Minibinder design against an AsnC/Lrp ligand-binding domain

The target was the transcription regulator AsnC/Lrp ligand binding domain-containing protein from Nitrososphaerota, possibly just one domain of it.

Target sequence: MTIGYVAIHCDTGREVYVYERIADISNVKEASIVMGLYDIMCKIEAGTTKELEGTVMKVRKISHVQTTMTLLVL

Starting binder: NAPRAAFERGRNLSLDEARALLERYRRLVAFVRRVSGDESLTPENTIPQMDVSPDAIMSLRLVGDDLIVEVVATFPDGTVRSAARTFRLN

Modelled complex:
């Protein structure tokens, strides 16, 4: 079981749209609109690192997502 | 070509740029700890990965006093290339 946290920076004013798209992705266990360095943070749990990377790719492809930074937990 | 540029940026990274990346990494860990409530997270037990282009990912690994920076890029022909550099921090 692999855990990753994804911090997402998105277009101003599109945070709810992006959040709703993220919440529909399988393997996303938690998501919230946040204050600070990033606009959205989500937690991903996957069986393998490759599955986690695939889930991150789905997040990156959501319209209005500018950048992501993933923190893989060892 | 974006994958080549990202790959070359990783190869040409300076020590000062690597230290700046480590500082951003430390801030990211602190941010995620605060928002998630997962107080176990440290720079030493995580691997940050950042999107440097649509086809390239930069990752950081801290091992003792060494910072390992790796860029993995996928080129249009489907080939994957990686470059890694190790910076001694002390």
């Amino acid at each position: 079981m692999t855990i990753g946290y994804v911090a997402i920076h998105c277009d101003t004013g599109r945070e709810v749209y992006v959040y709703e798209r993220i919440a529909d992705i399988s393997n996303v266990k938690e998501a919230s609109i946040v204050m600070g360095l990033y606009d959205i943070m989500c937690k991903i749990e996957a069986g393998t690192t490759k599955e986690l990377e695939g889930t991150v790719m789905k997040v990156r492809k959501i319209s209005h997502v500018q950048t992501t930074m993933t923190l893989l937990v060892l | 070509n974006a994958p080549r540029a990202a790959f070359e940026r990783g190869r040409n990274l300076s020590l000062d740029e690597a230290r700046a990346l480590l500082e951003r990494y430390r801030r990211l860990v602190a941010f995620v700890r605060r928002v998630s409530g997962d107080e176990s997270l440290t720079p030493e037990n995580t691997i940050p990965q950042m999107d440097v282009s649509p086809d390239a990912i930069m990752s950081l690994r801290l091992v003792g006093d060494d910072l390992i920076v790796e860029v993995v890029a996928t080129f249009p022909d489907g080939t994957v290339r990686s470059a890694a550099r190790t910076f001694r921090l002390n």

All structures and binding outcomes here are computed predictions, not measurements.

1. Q49N/R61K changed the binder's first two strands. Gln49 made a backbone hydrogen bond with target Thr70 and rested against target Leu72, while Arg61 grazed target Leu74. Predicted binding was reduced relative to the starting design, which remained the baseline. Asn49 kept the bond but lost Leu72, perhaps because it was too short, and Lys61 made no lasting contact.

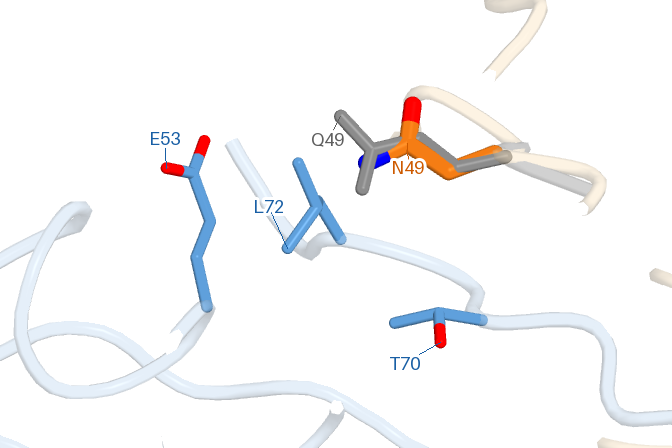
Q49N near target Glu53, Thr70 and Leu72, with the old side chain gray, the new one orange and target residues blue. Only one of the repeated predictions is pictured each time, with dashes for its possible hydrogen bonds; some don't hold up in repeat predictions, and the text doesn't count them.

2. N45D/I47W altered binder residues that made backbone hydrogen bonds with the target: loop Asn45 with Leu74, and strand Ile47 with Leu72. Ile47 also touched target Leu74. Predicted affinity fell sharply. Both bonds survived and Trp47 lay against both leucines, so the contacts left the loss unexplained.

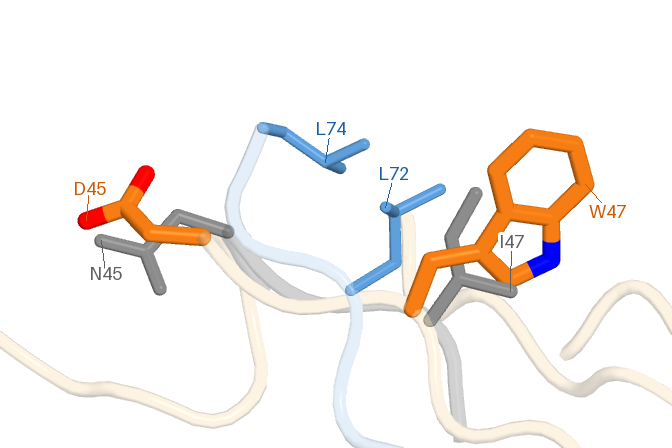
N45D/I47W beside target Leu72 and Leu74.

3. F31Y/I47V paired a swap in the binder's second helix, where Phe31 met target Val34, Gly36, Leu37 and Tyr38, with a smaller side chain beside target Leu74. Predicted binding improved, making this the baseline. Tyr31 traded target Val34 for Met41 and hydrogen-bonded to the backbone of target Met35 and Tyr38, while Val47 kept isoleucine's contacts. The hydroxyl plausibly anchored the ring to this target loop, although neither swap was tested alone.

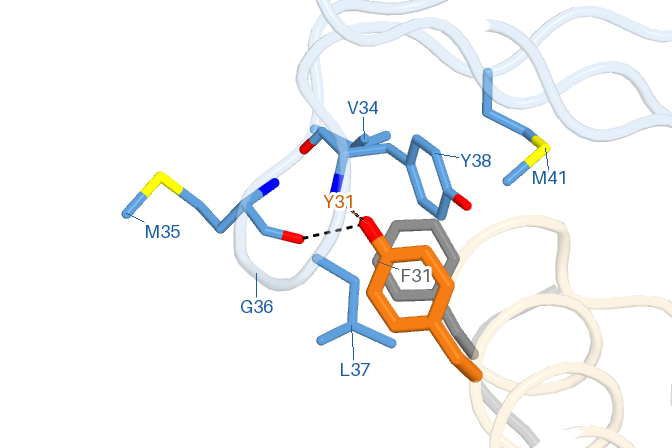
F31Y among target Val34, Met35, Gly36, Leu37, Tyr38 and Met41.

4. S36T/V47I added a methyl group to the binder's helical Ser36, which touched target Tyr5, and restored isoleucine beside target Leu74. Predicted binding was essentially unchanged, and the baseline stayed. Thr36 also reached target Met41, and Ile47 matched valine's contacts. A little extra bulk seemed tolerated without being useful.

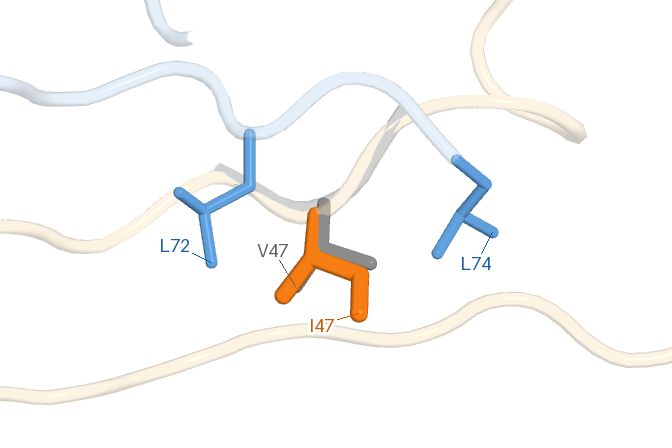
V47I beside target Leu72 and Leu74.

5. In D38Q/T46S, the binder residues replaced were loop Asp38, which leaned on and hydrogen-bonded to target Tyr5, and strand Thr46, which touched target Leu71. The result was a large predicted loss. Gln38 and Ser46 kept the same partners, leaving no clear cause. Glutamine's extra length or serine's weaker preference for strands might have contributed.

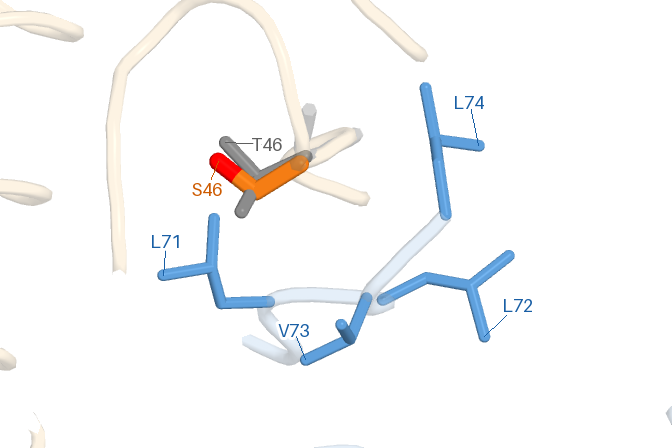
T46S alongside target Leu71, Leu72, Val73 and Leu74.

6. D38W/Q49Y/I57T replaced the binder's Asp38 at target Tyr5, Gln49 at target Thr70 and Leu72, and second-strand Ile57 at target Arg60. Predicted affinity dropped steeply. Trp38 spread over target Tyr5, Met41, Cys42 and Lys43 without the hydrogen bond, Tyr49 kept its partners, and Thr57 only brushed Arg60. Binder Val32 and Ser36 lost Tyr5, suggesting that the bulky indole displaced its neighbors.

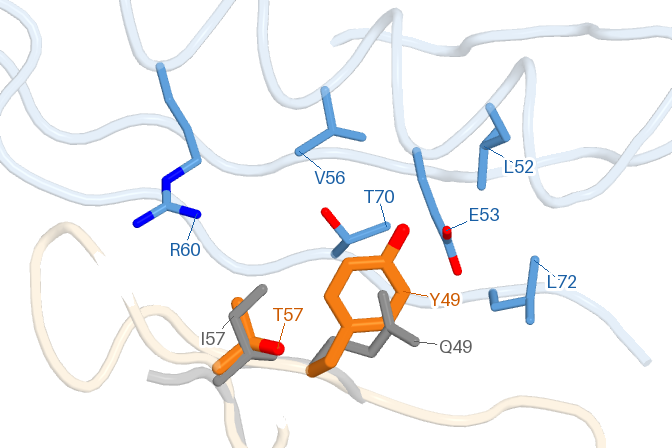
Q49Y/I57T near target Glu53, Val56, Arg60, Thr70 and Leu72.

7. Y31I/I57L exchanged the binder's ring at the target Met35–Tyr38 loop for a branched aliphatic group and reshaped the side chain against target Arg60. Predicted binding was reduced. Ile31 only skimmed target Leu37 and Met41, and Leu57 scarcely reached Arg60. Losing tyrosine's broad face and hydrogen bonds was a likely cost.

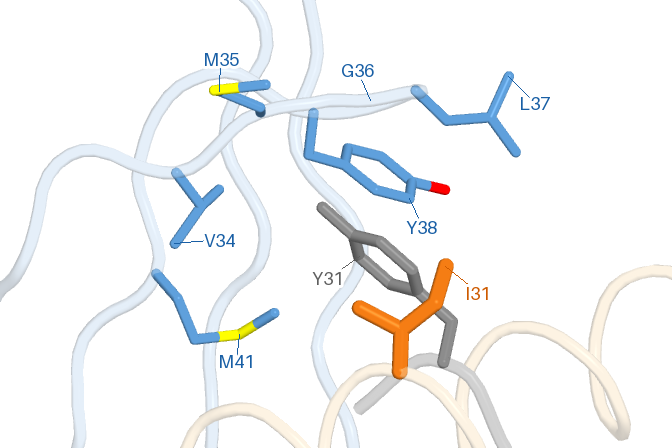
Y31I at the target Val34–Tyr38 loop and Met41.

8. Y31M/L41F/N45S changed the binder's Tyr31 at that same target loop, Leu41 against target Tyr5, and Asn45, backbone-bonded to target Leu74. A large predicted loss followed. The mutant could not be placed reliably on the target, so its contacts were unknown. Methionine lacks tyrosine's hydroxyl, but any of the swaps could have been responsible.

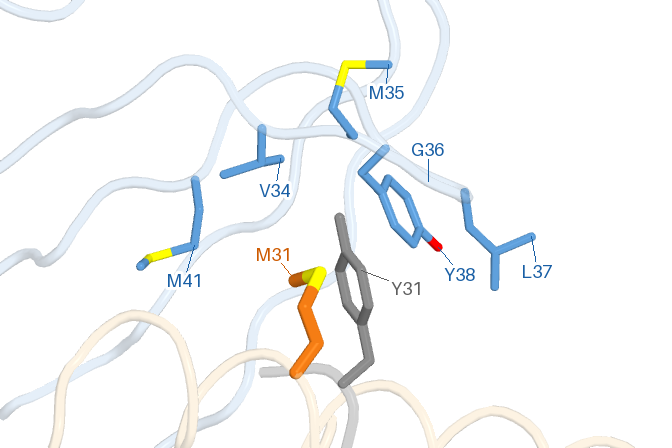
Y31M with target Val34, Met35, Gly36, Leu37, Tyr38 and Met41.

9. D38N/D51Y removed two binder charges. Asp38 bonded to target Tyr5, while strand Asp51 formed a salt bridge with target Arg60 and hydrogen bonds with target Thr68. Predicted affinity held about level, and neither swap was kept. Asn38 preserved the Tyr5 bond. Tyr51 gave up the polar links and lay against target Met57 and Arg60, so ring packing may have compensated.

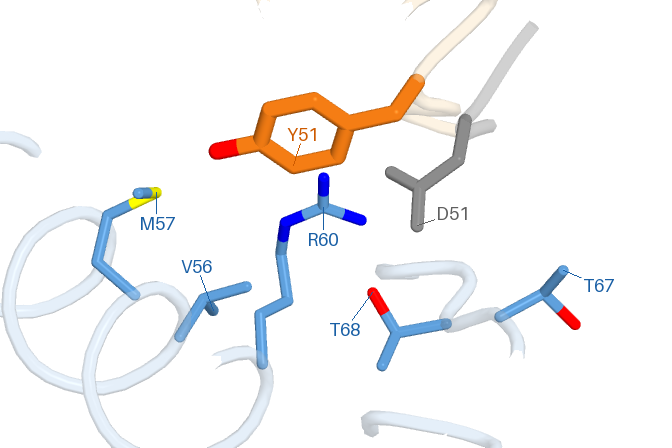
D51Y near target Val56, Met57, Arg60, Thr67 and Thr68.

10. L41Y/Q49N enlarged the binder's Leu41, next to target Tyr5, and shortened Gln49, next to target Thr70 and Leu72. Predicted binding was greatly reduced, and no dependable binding arrangement emerged. Both mutants with an aromatic residue at 41 had behaved this way, hinting at crowding, although Q49N had also appeared in an earlier predicted loss.

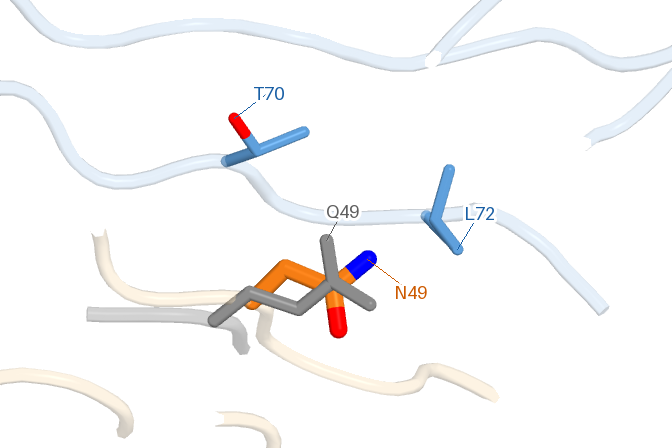
Q49N beside target Thr70 and Leu72.

11. L28F/P48A changed the binder's helical Leu28, which touched target Met69, and strand Pro48, which touched target Leu71. This brought a predicted gain and became the baseline. Phe28 reached target Ala7, Tyr38, Met69, Thr70 and Leu71, while Ala48 made only light contact and binder Thr46 gained target Leu72. The ring probably filled a hydrophobic patch more fully, and removing proline may also have relaxed the strand.

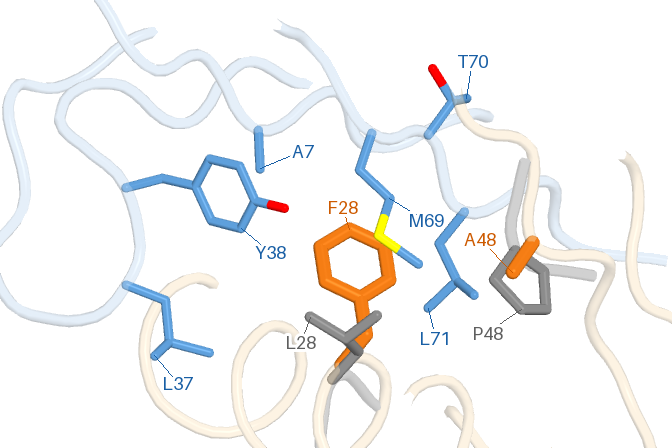
L28F/P48A among target Ala7, Leu37, Tyr38, Met69, Thr70 and Leu71.

12. N1S/F7L/V47I combined swaps at the binder's N-terminus and first helix, neither in steady contact with the target, with one at Val47, which now lay against target Leu72 and Leu74. Predicted affinity rose, and all three swaps entered the baseline. The contacts stayed the same and offered no explanation. Since V47I had been part of a neutral mutant earlier, isoleucine could not simply be credited.

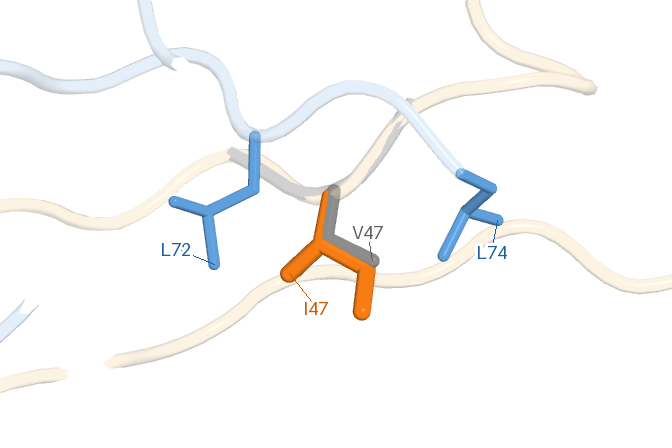
V47I next to target Leu72 and Leu74.

13. T46S/D51T altered the binder's first strand at Thr46, against target Leu71 and Leu72, and Asp51, bonded to target Arg60 and Thr68. The outcome was a predicted loss. Ser46 lost Leu72, and Thr51 touched Arg60 without the salt bridge or Thr68 bonds. Threonine may have been too small to compensate as tyrosine seemingly had, but T46S was also a recurring suspect.

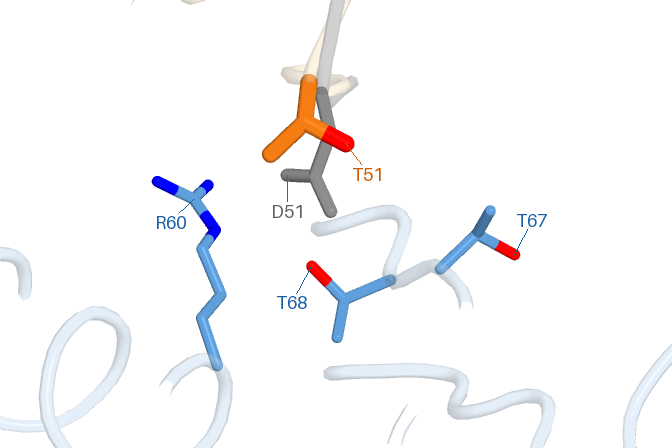
D51T near target Arg60, Thr67 and Thr68.

14. R24L/Y31A/T46V replaced the binder's helical Arg24, which grazed target Tyr38 and Met69, along with Tyr31 at the target loop and Thr46 at target Leu71 and Leu72. Predicted affinity fell a long way. Leu24 settled on Met69 and Val46 traded Leu72 for target Val73. Ala31 had no lasting contact and binder Phe28 lost target Tyr38, suggesting that the tyrosine had also supported the neighboring ring.

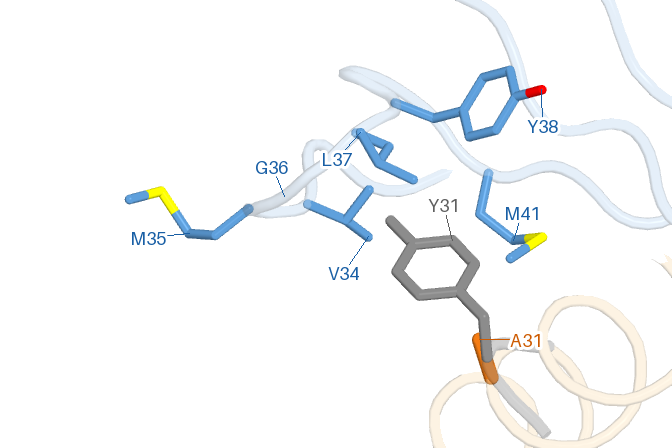
Y31A facing the target Val34–Tyr38 loop and Met41.

15. Y25R/D38N/E44D changed the binder's helical Tyr25 and loop Glu44, which lightly touched target Leu71 and Leu74 respectively, plus Asp38 at target Tyr5. Predicted binding was about the same, leaving the baseline in place. Arg25 lost contact and Asp44 remained marginal. Asn38 again kept the Tyr5 bond, suggesting that this position did not need a charge.

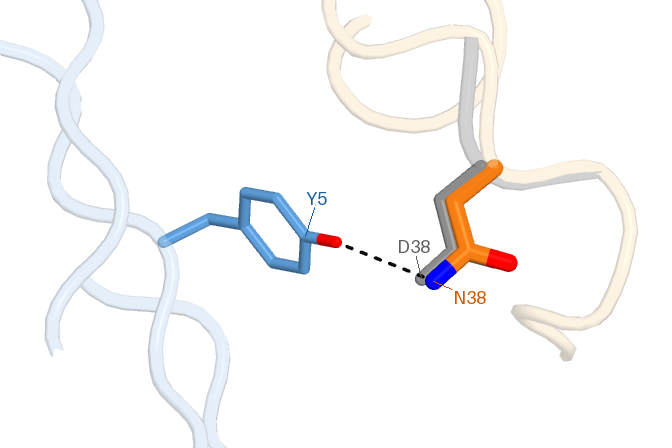
D38N beside target Tyr5.

16. R24K/Y25F made conservative swaps in the binder's second helix, where Arg24 brushed target Tyr38 and Met69 and Tyr25 brushed target Leu71. There was no appreciable predicted change, and neither was adopted. Lys24 rested on Met69, while Phe25 remained a glancing contact. Both positions seemed peripheral.

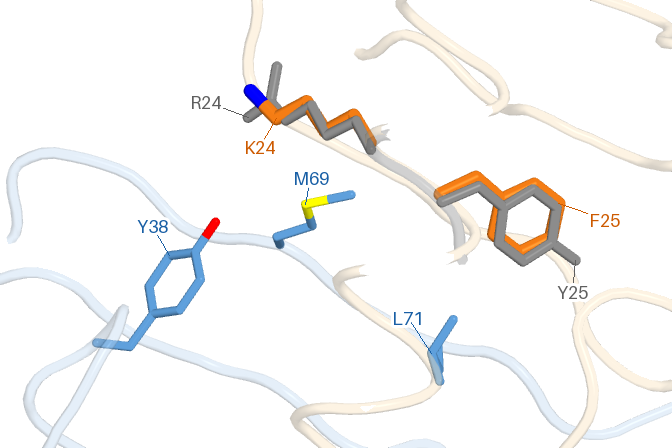
R24K/Y25F near target Tyr38, Met69 and Leu71.

17. T46D/S53G put a charge at the binder's Thr46, beside target Leu71 and Leu72, and removed the side chain of Ser53, whose backbone bonded to target Arg60. Predicted binding was reduced. Asp46 bonded to the backbone of target Leu74 but lost Leu72, binder Asn45 lost its own Leu74 bond, and Gly53 lost contact. A charge among leucines and a more flexible backbone may both have loosened the strand pairing.

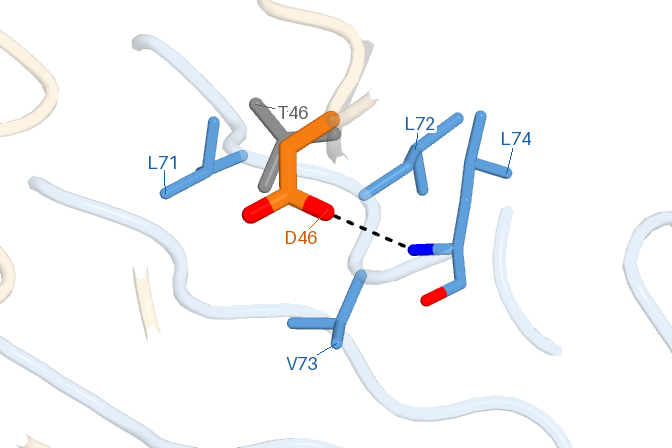
T46D alongside target Leu71, Leu72, Val73 and Leu74.

18. Y31A/V32I/T46V changed the binder's Tyr31 at the target loop, helical Val32 against target Tyr5, Met41 and Leu71, and Thr46 at target Leu71 and Leu72. The predicted loss was large. Ala31 again lost contact, Ile32 lost Met41, and Val46 added target Val73. The vacated ring site was the likeliest cause, but Y31A and T46V were never separated.

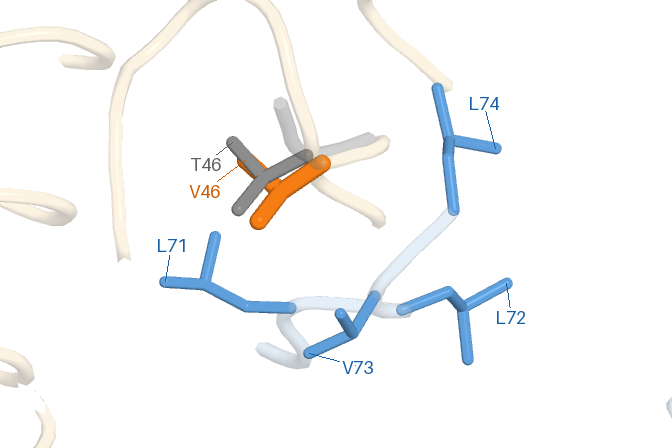
T46V alongside target Leu71, Leu72, Val73 and Leu74.

The best design was mutant 12, carrying N1S/F7L/L28F/F31Y/P48A, with position 47 back at isoleucine. Its predicted binding was greatly improved over the start, and its interface was modelled with confidence.

Final binder: SAPRAALERGRNLSLDEARALLERYRRFVAYVRRVSGDESLTPENTIAQMDVSPDAIMSLRLVGDDLIVEVVATFPDGTVRSAARTFRLN

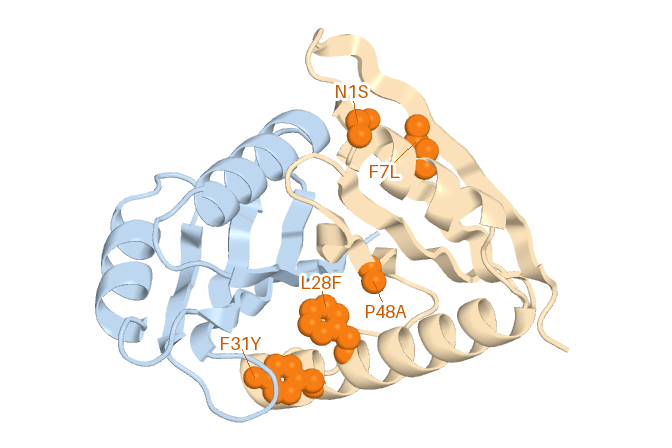
The final complex, with the target pale blue, the binder pale orange and side chains that differ from the start as orange spheres.

For this target, the predictions favor a binder helix covering a hydrophobic face and a binder strand pairing with the target's last strand. On the helix, they favor Phe28 over target Ala7, Met69 and Leu71, and Tyr31, whose ring and hydroxyl suit the target Met35–Tyr38 loop, with compact valines at 29, 32 and 35. Near target Tyr5, they favor a short hydrogen-bonding Asp or Asn at binder 38 and leucine at 41.

Along the strand, the favored binder has Asn45, Thr46, Ile or Val at 47, Ala48 and Gln49, with backbone bonds to target Leu74, Leu72 and Thr70. Binder Met50 covers target Met69, and Asp51 and Ser53 engage target Arg60, though tyrosine appears tolerated at 51. The predictions argue against losing the ring at binder 31, adding bulky aromatics at 38, 41 or 47, shortening Gln49, or replacing Thr46. Because every mutant combined swaps, each of these preferences remains an inference.